The target is the bacterial damage-inducible protein DinB.

Target sequence: MNDRSLLEQALEAWRVNNAINLNLVNAIPKKGFDAVPLASRGRTVAKQLAHMQKVHSGWLKYNGARLSRDARPLHRNAKLDRKRLAAAFRASGAAVDTFLRERMQSGERIKFFQGKPIRWMCYLIAHDSHHRGQIALALKQNGMRLPDKVALGRIWYPWYGGDF

Starting minibinder: DFLDFFDDFDDEDAVDQAVFLIINYGDFADEDEEITEELEEFLADVLEKNKGNPEIVKLLLELIDDFDIDIDKVLRR

This is the structural model for those sequences.
């Protein structure tokens, strides 16, 4: 029986996380992108999604990765709709995947995170999940609660199951 | 002063501190203009001190713009 390498397991975990981001983007009703959390003035669901992707891109850029040019952040003047947000996550998801592979194969340290690519990957997943929780709450507060099929089946089940 | 957060870090230089703050800007400075002005002043100082290194300046200016920090306010400080 072959065990998957540590590299392949790490890349799969990142890909599951990014698939969850795309599942969420695709599940949000059109008006949900403008939903604002209770007691907030400006942290719309769309802006939180864009922020998640900017964080992917920013860490790549800080490490001098050419791949940040393939995963440019959405600017404040861009329309933050489903199509653009999904494309942004596909691009940053692919760029992070490639960068993780390169650094784990080469052994070259990254900046911050004690130089450790897997620690950085876990930070990105945790940060994405932090905002997904805030987004789910903001949607609920605005009468657009994610149905159980989405919350369980599209957000959480990909961690447990084989298909994502 | 939220910049005191870095006083306990042994090895982070000012450029690395600036990168950390820029990337996290949307999570902590969203509605506190005093903190935002303090960040702008810090970034201006880091840019000035590194003006002889075009790779650092390019990185910082791109990150500032990417994270929706008012680049004109930073550059005028």
């Amino acid at each position: 029986m072959n065990d998957r390498s540590l590299l392949e397991q790490a890349l799969e975990a990142w890909r599951v996380n990014n698939a969850i981001n795309l599942n969420l983007v695709n599940a949000i009703p059109k008006k949900g992108f403008d939903a604002v959390p209770l007691a907030s003035r400006g942290r719309t669901v769309a802006k939180q999604l864009a922020h998640m992707q900017k964080v992917h891109s920013g860490w790549l850029k800080y490490n001098g990765a050419r791949l940040s040019r393939d995963a440019r952040p959405l600017h404040r003047n861009a329309k933050l709709d489903r199509k653009r947000l999904a494309a942004a996550f596909r691009a940053s998801g692919a760029a992070v995947d490639t960068f993780l592979r390169e650094r784990m194969q080469s052994g070259e340290r990254i900046k911050f995170f004690q130089g450790k690519p897997i620690r950085w990957m876990c930070y990105l997943i945790a940060h994405d999940s932090h905002h997904r929780g805030q987004i789910a709450l903001a949607l609920k507060q605005n009468g657009m609660r994610l149905p159980d099929k989405v919350a369980l089946g599209r957000i959480w089940y990909p961690w447990y199951g084989g298909d994502f | 002063d939220f910049l005191d957060f870095f006083d306990d870090f042994d090895d982070e230089d000012a450029v690395d501190q600036a990168v950390f703050l820029i990337i996290n800007y949307g999570d902590f400075a969203d509605e506190d203009e005093e903190i935002t002005e303090e960040l702008e002043e810090f970034l201006a100082d880091v840019l000035e001190k590194n003006k002889g290194n075009p790779e650092i300046v390019k990185l910082l200016l791109e990150l500032i713009d990417d994270f929706d920090i008012d680049i004109d306010k930073v550059l005028r400080r």

All structures here are computed, so every effect on binding is a prediction rather than a measurement.

Q: What do p.Asp16Ser, p.Leu63Gly and p.Phe67Val do to the starting binder?

A: The variant ranks lower, and the start remains the running best. In the binder's first helix, Ser16 still touches the target's Phe112 but lacks aspartate's hydrogen bond to Tyr62. In the third helix, Gly63 gives up leucine's packing against the target's Gly58 and Lys61, while Val67 loses phenylalanine's hold on Lys54, Val55 and Gly58. Each edit shortens a contacting side chain, so any could contribute.

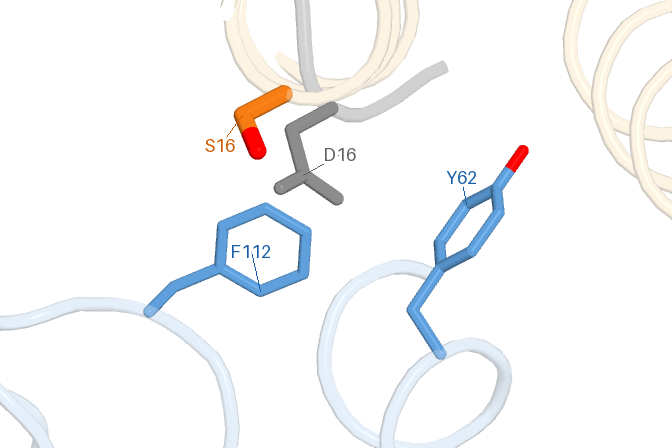
The p.Asp16Ser edit beside the target's Tyr62 and Phe112, with the old side chain gray, the new one orange and target residues blue. These views use one predicted model apiece and draw its polar contacts as dashes; the text follows the consensus of the predictions, so the two can differ.

Q: How do p.Val19Ala, p.Asn24His and p.Gly26Ser fare in the first helix?

A: Predicted affinity rises, and this becomes the running best. Ala19 nestles against the target's Trp59 as well as Tyr62. Where asparagine only grazed the target's Tyr123, His24 hydrogen-bonds to it and lies against both it and His127. Ser26 adds a hydroxyl that bonds to the target's His51. A closer fit to these aromatic and polar rings plausibly helps, though the credit belongs to the set.

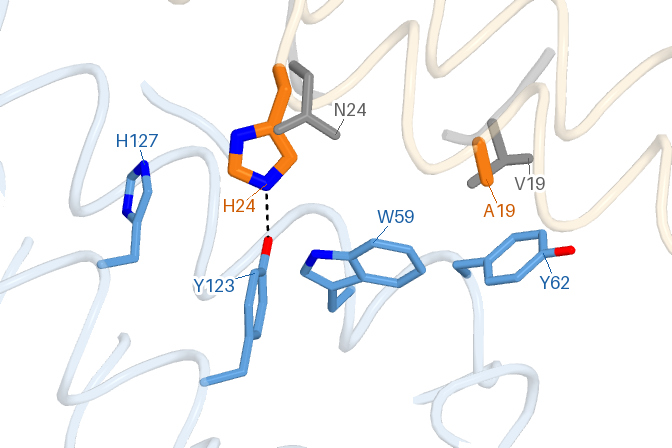
The p.Asn24His and p.Val19Ala edits with the target's Trp59, Tyr62, Tyr123 and His127.

Q: What happens with p.Asp16Glu and p.Phe67Tyr?

A: The design ranks far worse than the running best. Glu16 keeps the charge but loses its hydrogen bonds and packing with the target's Tyr62, suggesting that length matters here. Tyr67 still rests on the target's Lys54 and Gly58 and gains hydrogen bonds to their backbone. Elsewhere, the binder's Asp27 loses a salt bridge to the target's Arg43.

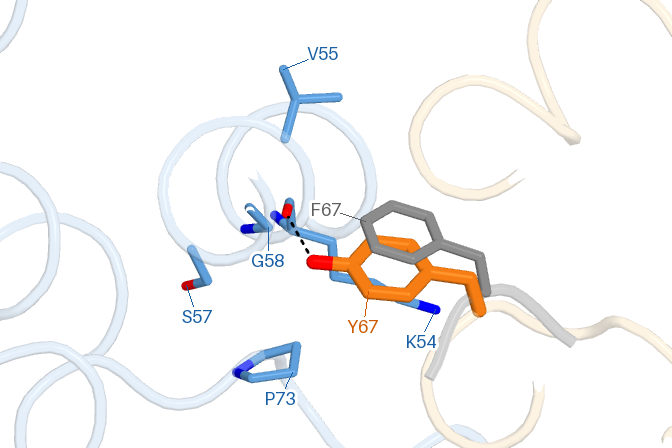
The p.Phe67Tyr edit near the target's Lys54, Val55 and Gly58.

Q: Where do p.Ala29Val, p.Ile64Met and p.Phe67His leave the design?

A: It ranks lower. Binder positions 29, in a loop, and 64, in the third helix, have no lasting target contact before or after. His67 keeps the target's Lys54 but leaves Gly58. A smaller, more polar ring may cover this patch less well.

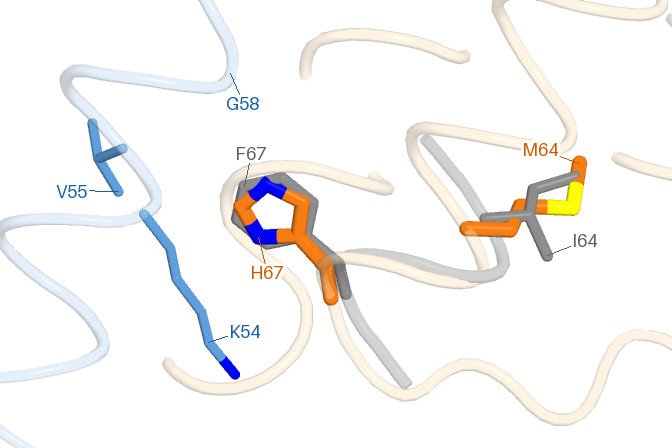
The p.Phe67His and p.Ile64Met edits with the target's Lys54, Val55 and Gly58.

Q: What is the effect of p.Glu31Trp with p.Asp66Gln?

A: Predicted affinity falls. The binder's loop residue Glu31 lay against the target's Arg41, whereas tryptophan finds no stable partner. In the third helix, Gln66 keeps the target's Pro73 but loses aspartate's salt bridge to Lys61 and backbone hydrogen bond to Lys54. Both edits remove negative charge facing basic residues, a likely cost.

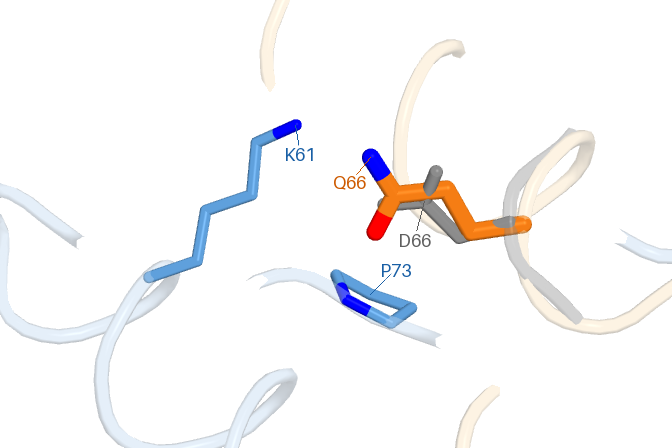
The p.Asp66Gln edit beside the target's Lys61 and Pro73.

Q: How does the binder respond to p.Ala19Gly and p.Asp68Lys?

A: It ranks far lower. Without alanine's methyl group, Gly19 loses the target's Trp59 and only brushes Tyr62; glycine also tends to loosen helices. In the loop after the third helix, Asp68 formed salt bridges with the target's Lys54 and Arg76. Lysine forfeits these and puts a positive charge near Arg76, which probably repels it.

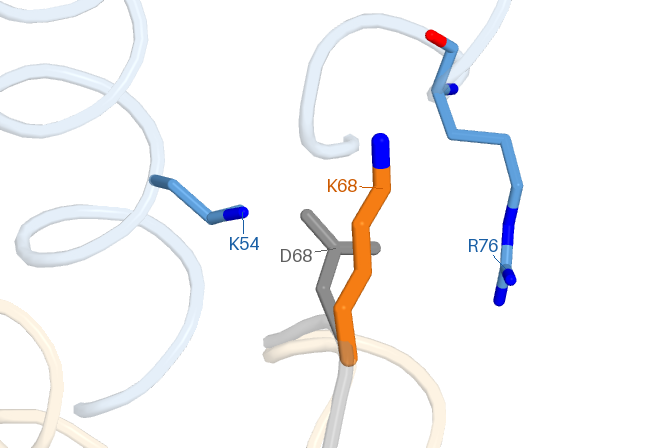
The p.Asp68Lys edit with the target's Lys54 and Arg76.

Q: What about p.Phe9Lys and p.Glu12Ile, in the loop before the first helix?

A: This pair ranks higher and becomes the running best. Binder position 9 stays clear of the target either way. Ile12 settles against the target's Phe112, where glutamate had no lasting contact in the previous running best, and the binder's Phe20 now reaches the target's Tyr123. A hydrophobic side chain suits a phenyl ring, although the two edits are not tested apart.

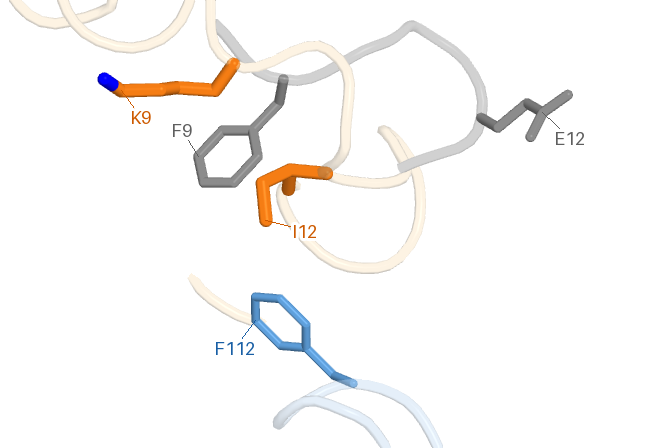
The p.Glu12Ile and p.Phe9Lys edits with the target's Phe112, the old binder overlaid on the new pose.

Q: How do p.Ala19Val, p.Glu31Asp and p.Leu63Ile compare?

A: They rank worse than the new running best. Val19 touches the target's Trp59 and Tyr62, as alanine does. The shorter Asp31 loses the salt bridge to the target's Arg41, and Ile63 moves from Gly58 to Lys61 and Tyr62. The binder's Phe20 also leaves the target's Tyr123. Even these conservative swaps appear to disturb the fit.

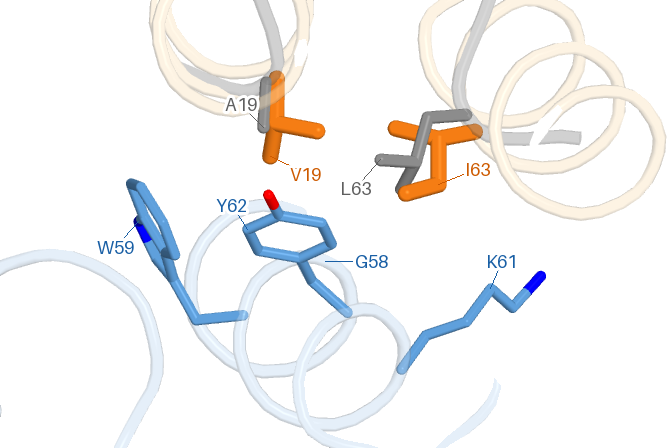
The p.Ala19Val and p.Leu63Ile edits with the target's Gly58, Trp59, Lys61 and Tyr62.

Q: What comes of p.Asp13Ser and p.Glu33Pro?

A: Predicted affinity drops. Neither binder position, 13 in the opening loop or 33 in the second helix, holds the target before or after. Yet the binder's Asp16, Ala19 and Phe20 lose packing against the target's Tyr62, Trp59 and Tyr123, respectively. Proline restricts the backbone, so an indirect effect is possible.

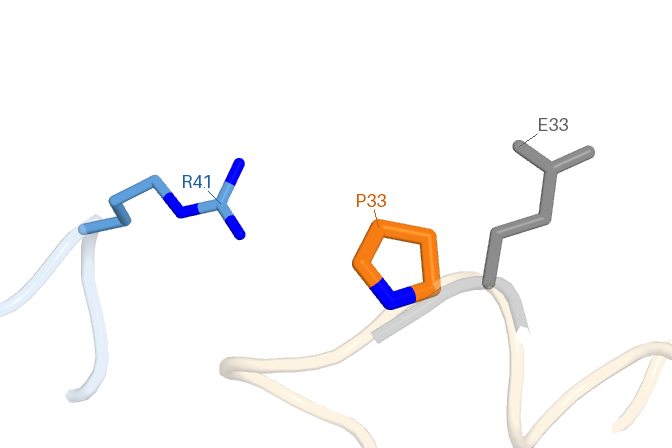
The p.Glu33Pro edit with the target's Arg41.

Q: And p.Glu33Pro alongside p.Leu47Ile and p.Ile56Thr?

A: This combination ranks far worse. None of these residues in the binder's second and third helices engages the target steadily, but the pose shifts. The binder's Ala19, Phe20 and His24 slip off the target's Trp59, Tyr123 and His127, while its Phe28 finds Arg43 and His51. The edits may alter how the binder's own helices fit together.

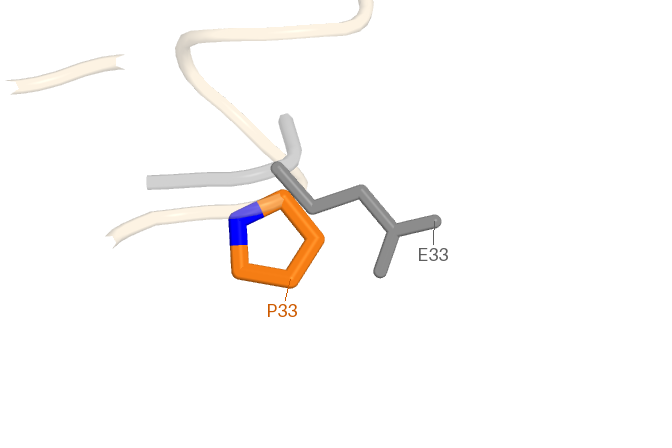
The p.Glu33Pro edit, with the old binder overlaid on the new pose and no target residue close enough to draw.

Q: What follows from p.Asp16Glu, p.Phe20Ile and p.His24Tyr?

A: Predicted affinity falls sharply. Glu16 again lacks the hydrogen bonds to the target's Tyr62. Ile20 retains only the target's Phe112, where phenylalanine also spanned Trp59 and Tyr123. The bulkier Tyr24 loses histidine's hold on the target's Tyr123 and His127. Much of the first helix's grip on these rings disappears, which likely explains the fall.

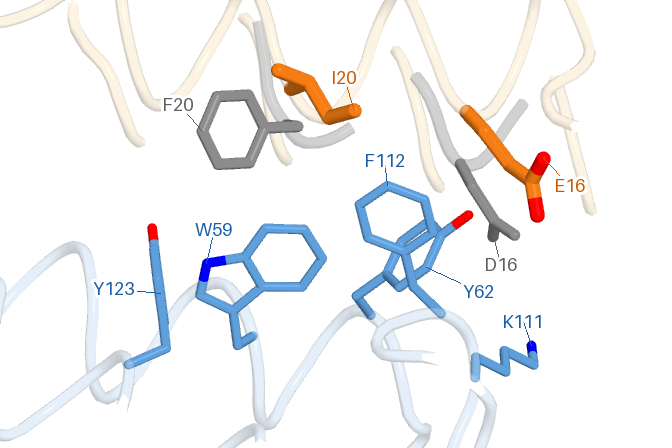
The p.Asp16Glu and p.Phe20Ile edits among the target's Trp59, Tyr62, Phe112 and Tyr123.

Q: How does p.Phe67His do when paired with p.Thr36Glu?

A: The pair ranks lower. Position 36, in the binder's second helix, makes no steady contact in either form. His67 keeps the target's Lys54 but loses Val55 and Gly58, and the binder's Glu31 loses its salt bridge to Arg41. With the earlier histidine variant, this suggests that phenylalanine suits the patch better.

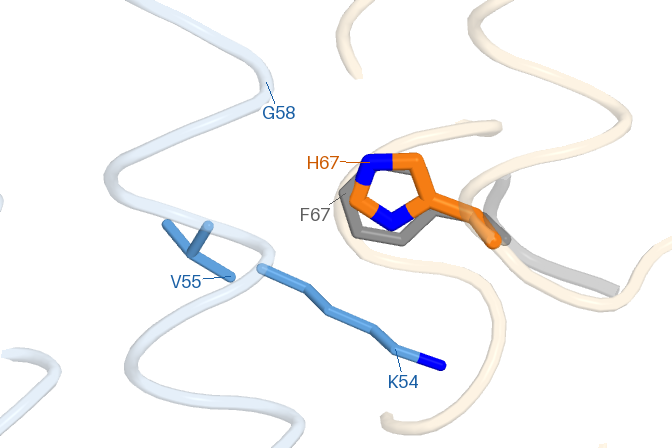
The p.Phe67His edit beside the target's Lys54, Val55 and Gly58.

Q: What do p.Ile12Leu, p.Ile23Met and p.Leu63Gln bring?

A: They bring a lower rank. Leu12 preserves contact with the target's Phe112. In the first helix, Met23 keeps the target's Gly58 and Trp59 but misses Val55, which branched isoleucine reaches. Gln63 trades packing on Gly58 for a hydrogen bond to its backbone, and the binder's Ser26 loses its bond to the target's His51. The new polar contact apparently does not offset the losses.

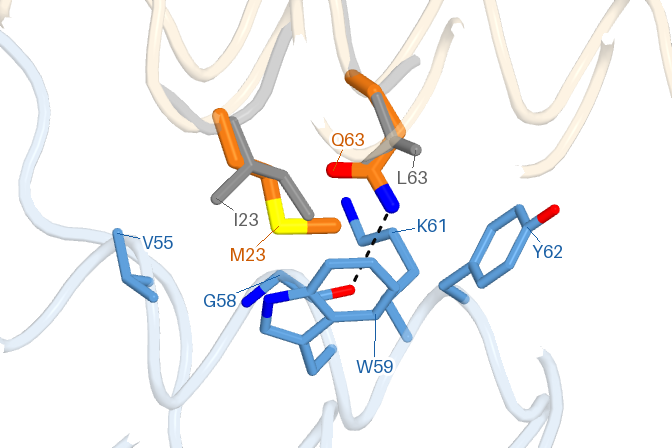
The p.Ile23Met and p.Leu63Gln edits near the target's Val55, Gly58 and Trp59.

Q: Where does a variant with p.His24Gln, p.Glu62Ser and p.Leu63Met land?

A: It ranks below the running best. Gln24 keeps the hydrogen bond to the target's Tyr123 but loses His127. In the third helix, Ser62 bonds to the target's Lys61, which glutamate only skimmed, and Met63 leaves Gly58 for Lys61 and Tyr62. The binder's Asp16, Ala19 and Phe20 also lose some aromatic packing, perhaps outweighing the gains.

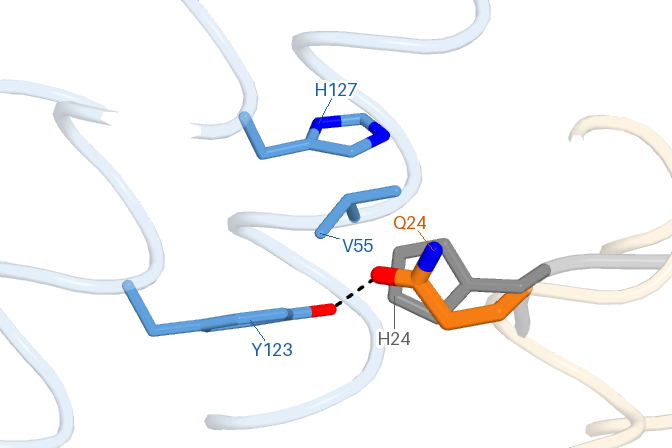
The p.His24Gln edit with the target's Val55, Tyr123 and His127.

Q: What is the result of p.Ala29Val and p.Lys49Glu?

A: Predicted affinity declines. Neither the binder's loop position 29 nor second-helix position 49 holds the target, before or after. Its Phe20 loses the target's Tyr123, but the contacts offer no clear explanation.

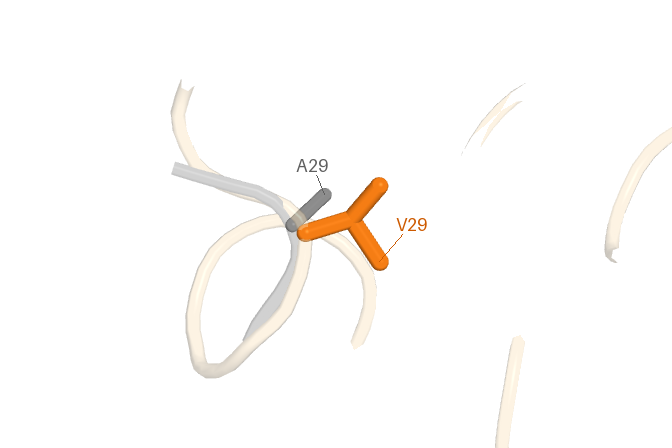
The p.Ala29Val edit, with no target residue near enough to show.

Q: How do p.Phe42Arg and p.Ile69Val perform?

A: The variant ranks worse. Both binder positions, in the second helix and the loop after the third, lack steady target contacts in either form. The interface does not explain the result; weaker hydrophobic packing within the binder is one possibility.

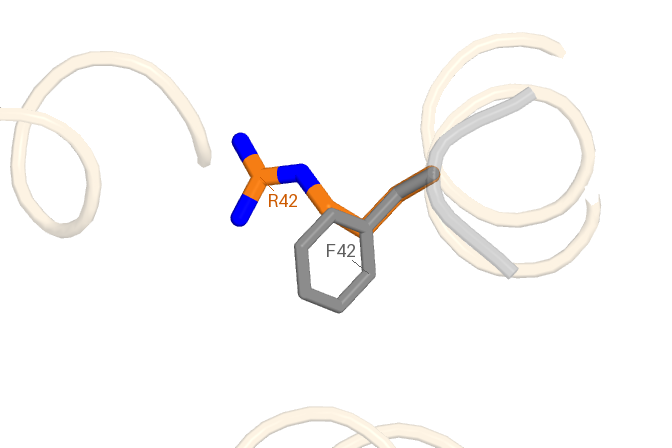
The p.Phe42Arg edit, with no target residue within drawing range.

Q: What happens after p.Asn50Glu and p.Asp72Glu?

A: The rank is about the same, and the running best stays. These positions in the binder's second and fourth helices remain off the interface. Its Phe20 loses the target's Tyr123 here too, so that loss alone need not lower the rank.

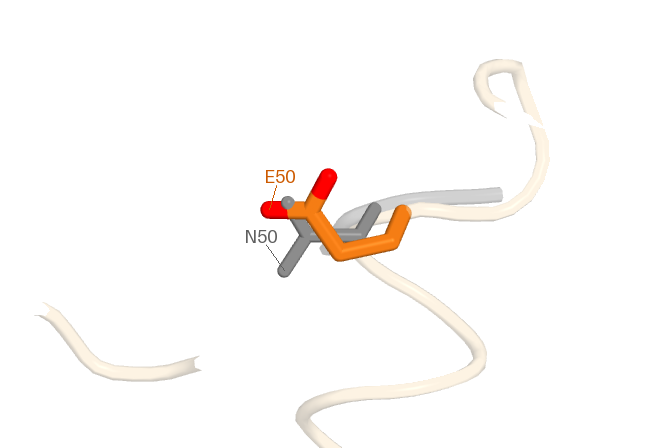
The p.Asn50Glu edit, with no target residue close enough to appear.

Q: What do p.Ala19Tyr and p.Asp27Tyr do?

A: Predicted affinity falls steeply. Tyr19 lies against the target's Gly58, Trp59 and Tyr62 and hydrogen-bonds to the backbone of Gly58 and Trp59, but the binder's Val15 and Asp16 lose packing with Tyr62. Further along the first helix, Tyr27 abandons aspartate's hydrogen bonds to the target's His51, His127 and His131. Both crowding at 19 and the lost histidine network could contribute.

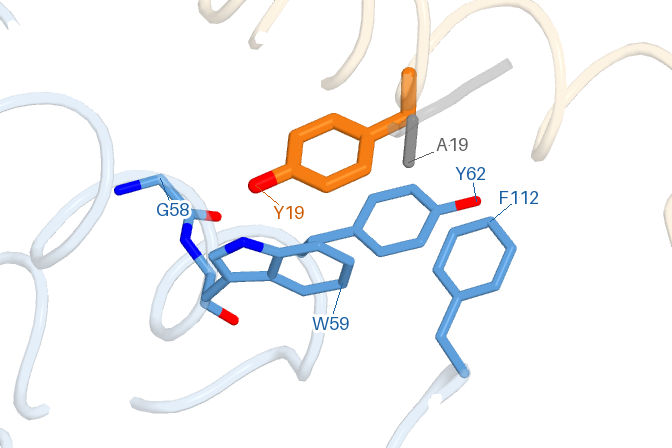
The p.Ala19Tyr edit with the target's Gly58, Trp59, Tyr62 and Phe112.

The best design overall carries p.Val19Ala, p.Asn24His and p.Gly26Ser, followed by p.Phe9Lys and p.Glu12Ile. It ranks far better than the start, with a confidently predicted interface.

Final sequence: DFLDFFDDKDDIDAVDQAAFLIIHYSDFADEDEEITEELEEFLADVLEKNKGNPEIVKLLLELIDDFDIDIDKVLRR

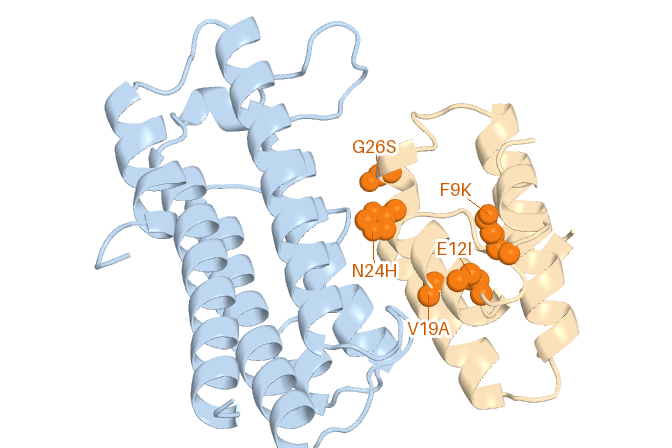
The final complex, with the target pale blue, the binder pale orange and side chains that differ from the start as orange spheres.

Since edits always came in groups, individual preferences are inferences. In and just before the binder's first helix, the predictions favor hydrophobic contact with the target's aromatic surface: Ile12 against Phe112, a small Ala19 beside Trp59 and Tyr62, a broad Phe20 between Trp59 and Phe112, and Ile23 across Val55, Gly58 and Trp59. They also favor well-fitted polar groups, with binder Asp16 bonding to target Tyr62, His24 to Tyr123, Ser26 to His51, and Asp27 to His51, His127 and His131.

In the binder's third helix, Leu63 and Phe67 are the preferred nonpolar cover around the target's Gly58. Acidic side chains suit the basic rim, pairing binder Glu31 with target Arg41, Asp66 with Lys61, and Asp68 with Lys54 and Arg76.

The predictions argue against removing or reversing those charges, changing the reach of binder Asp16, putting glycine or a large ring at 19, or trading packing at 63 and 67 for polar groups. They also counsel care away from the interface, where variants with proline at 33 or altered hydrophobic residues rank lower without any of those positions holding the target.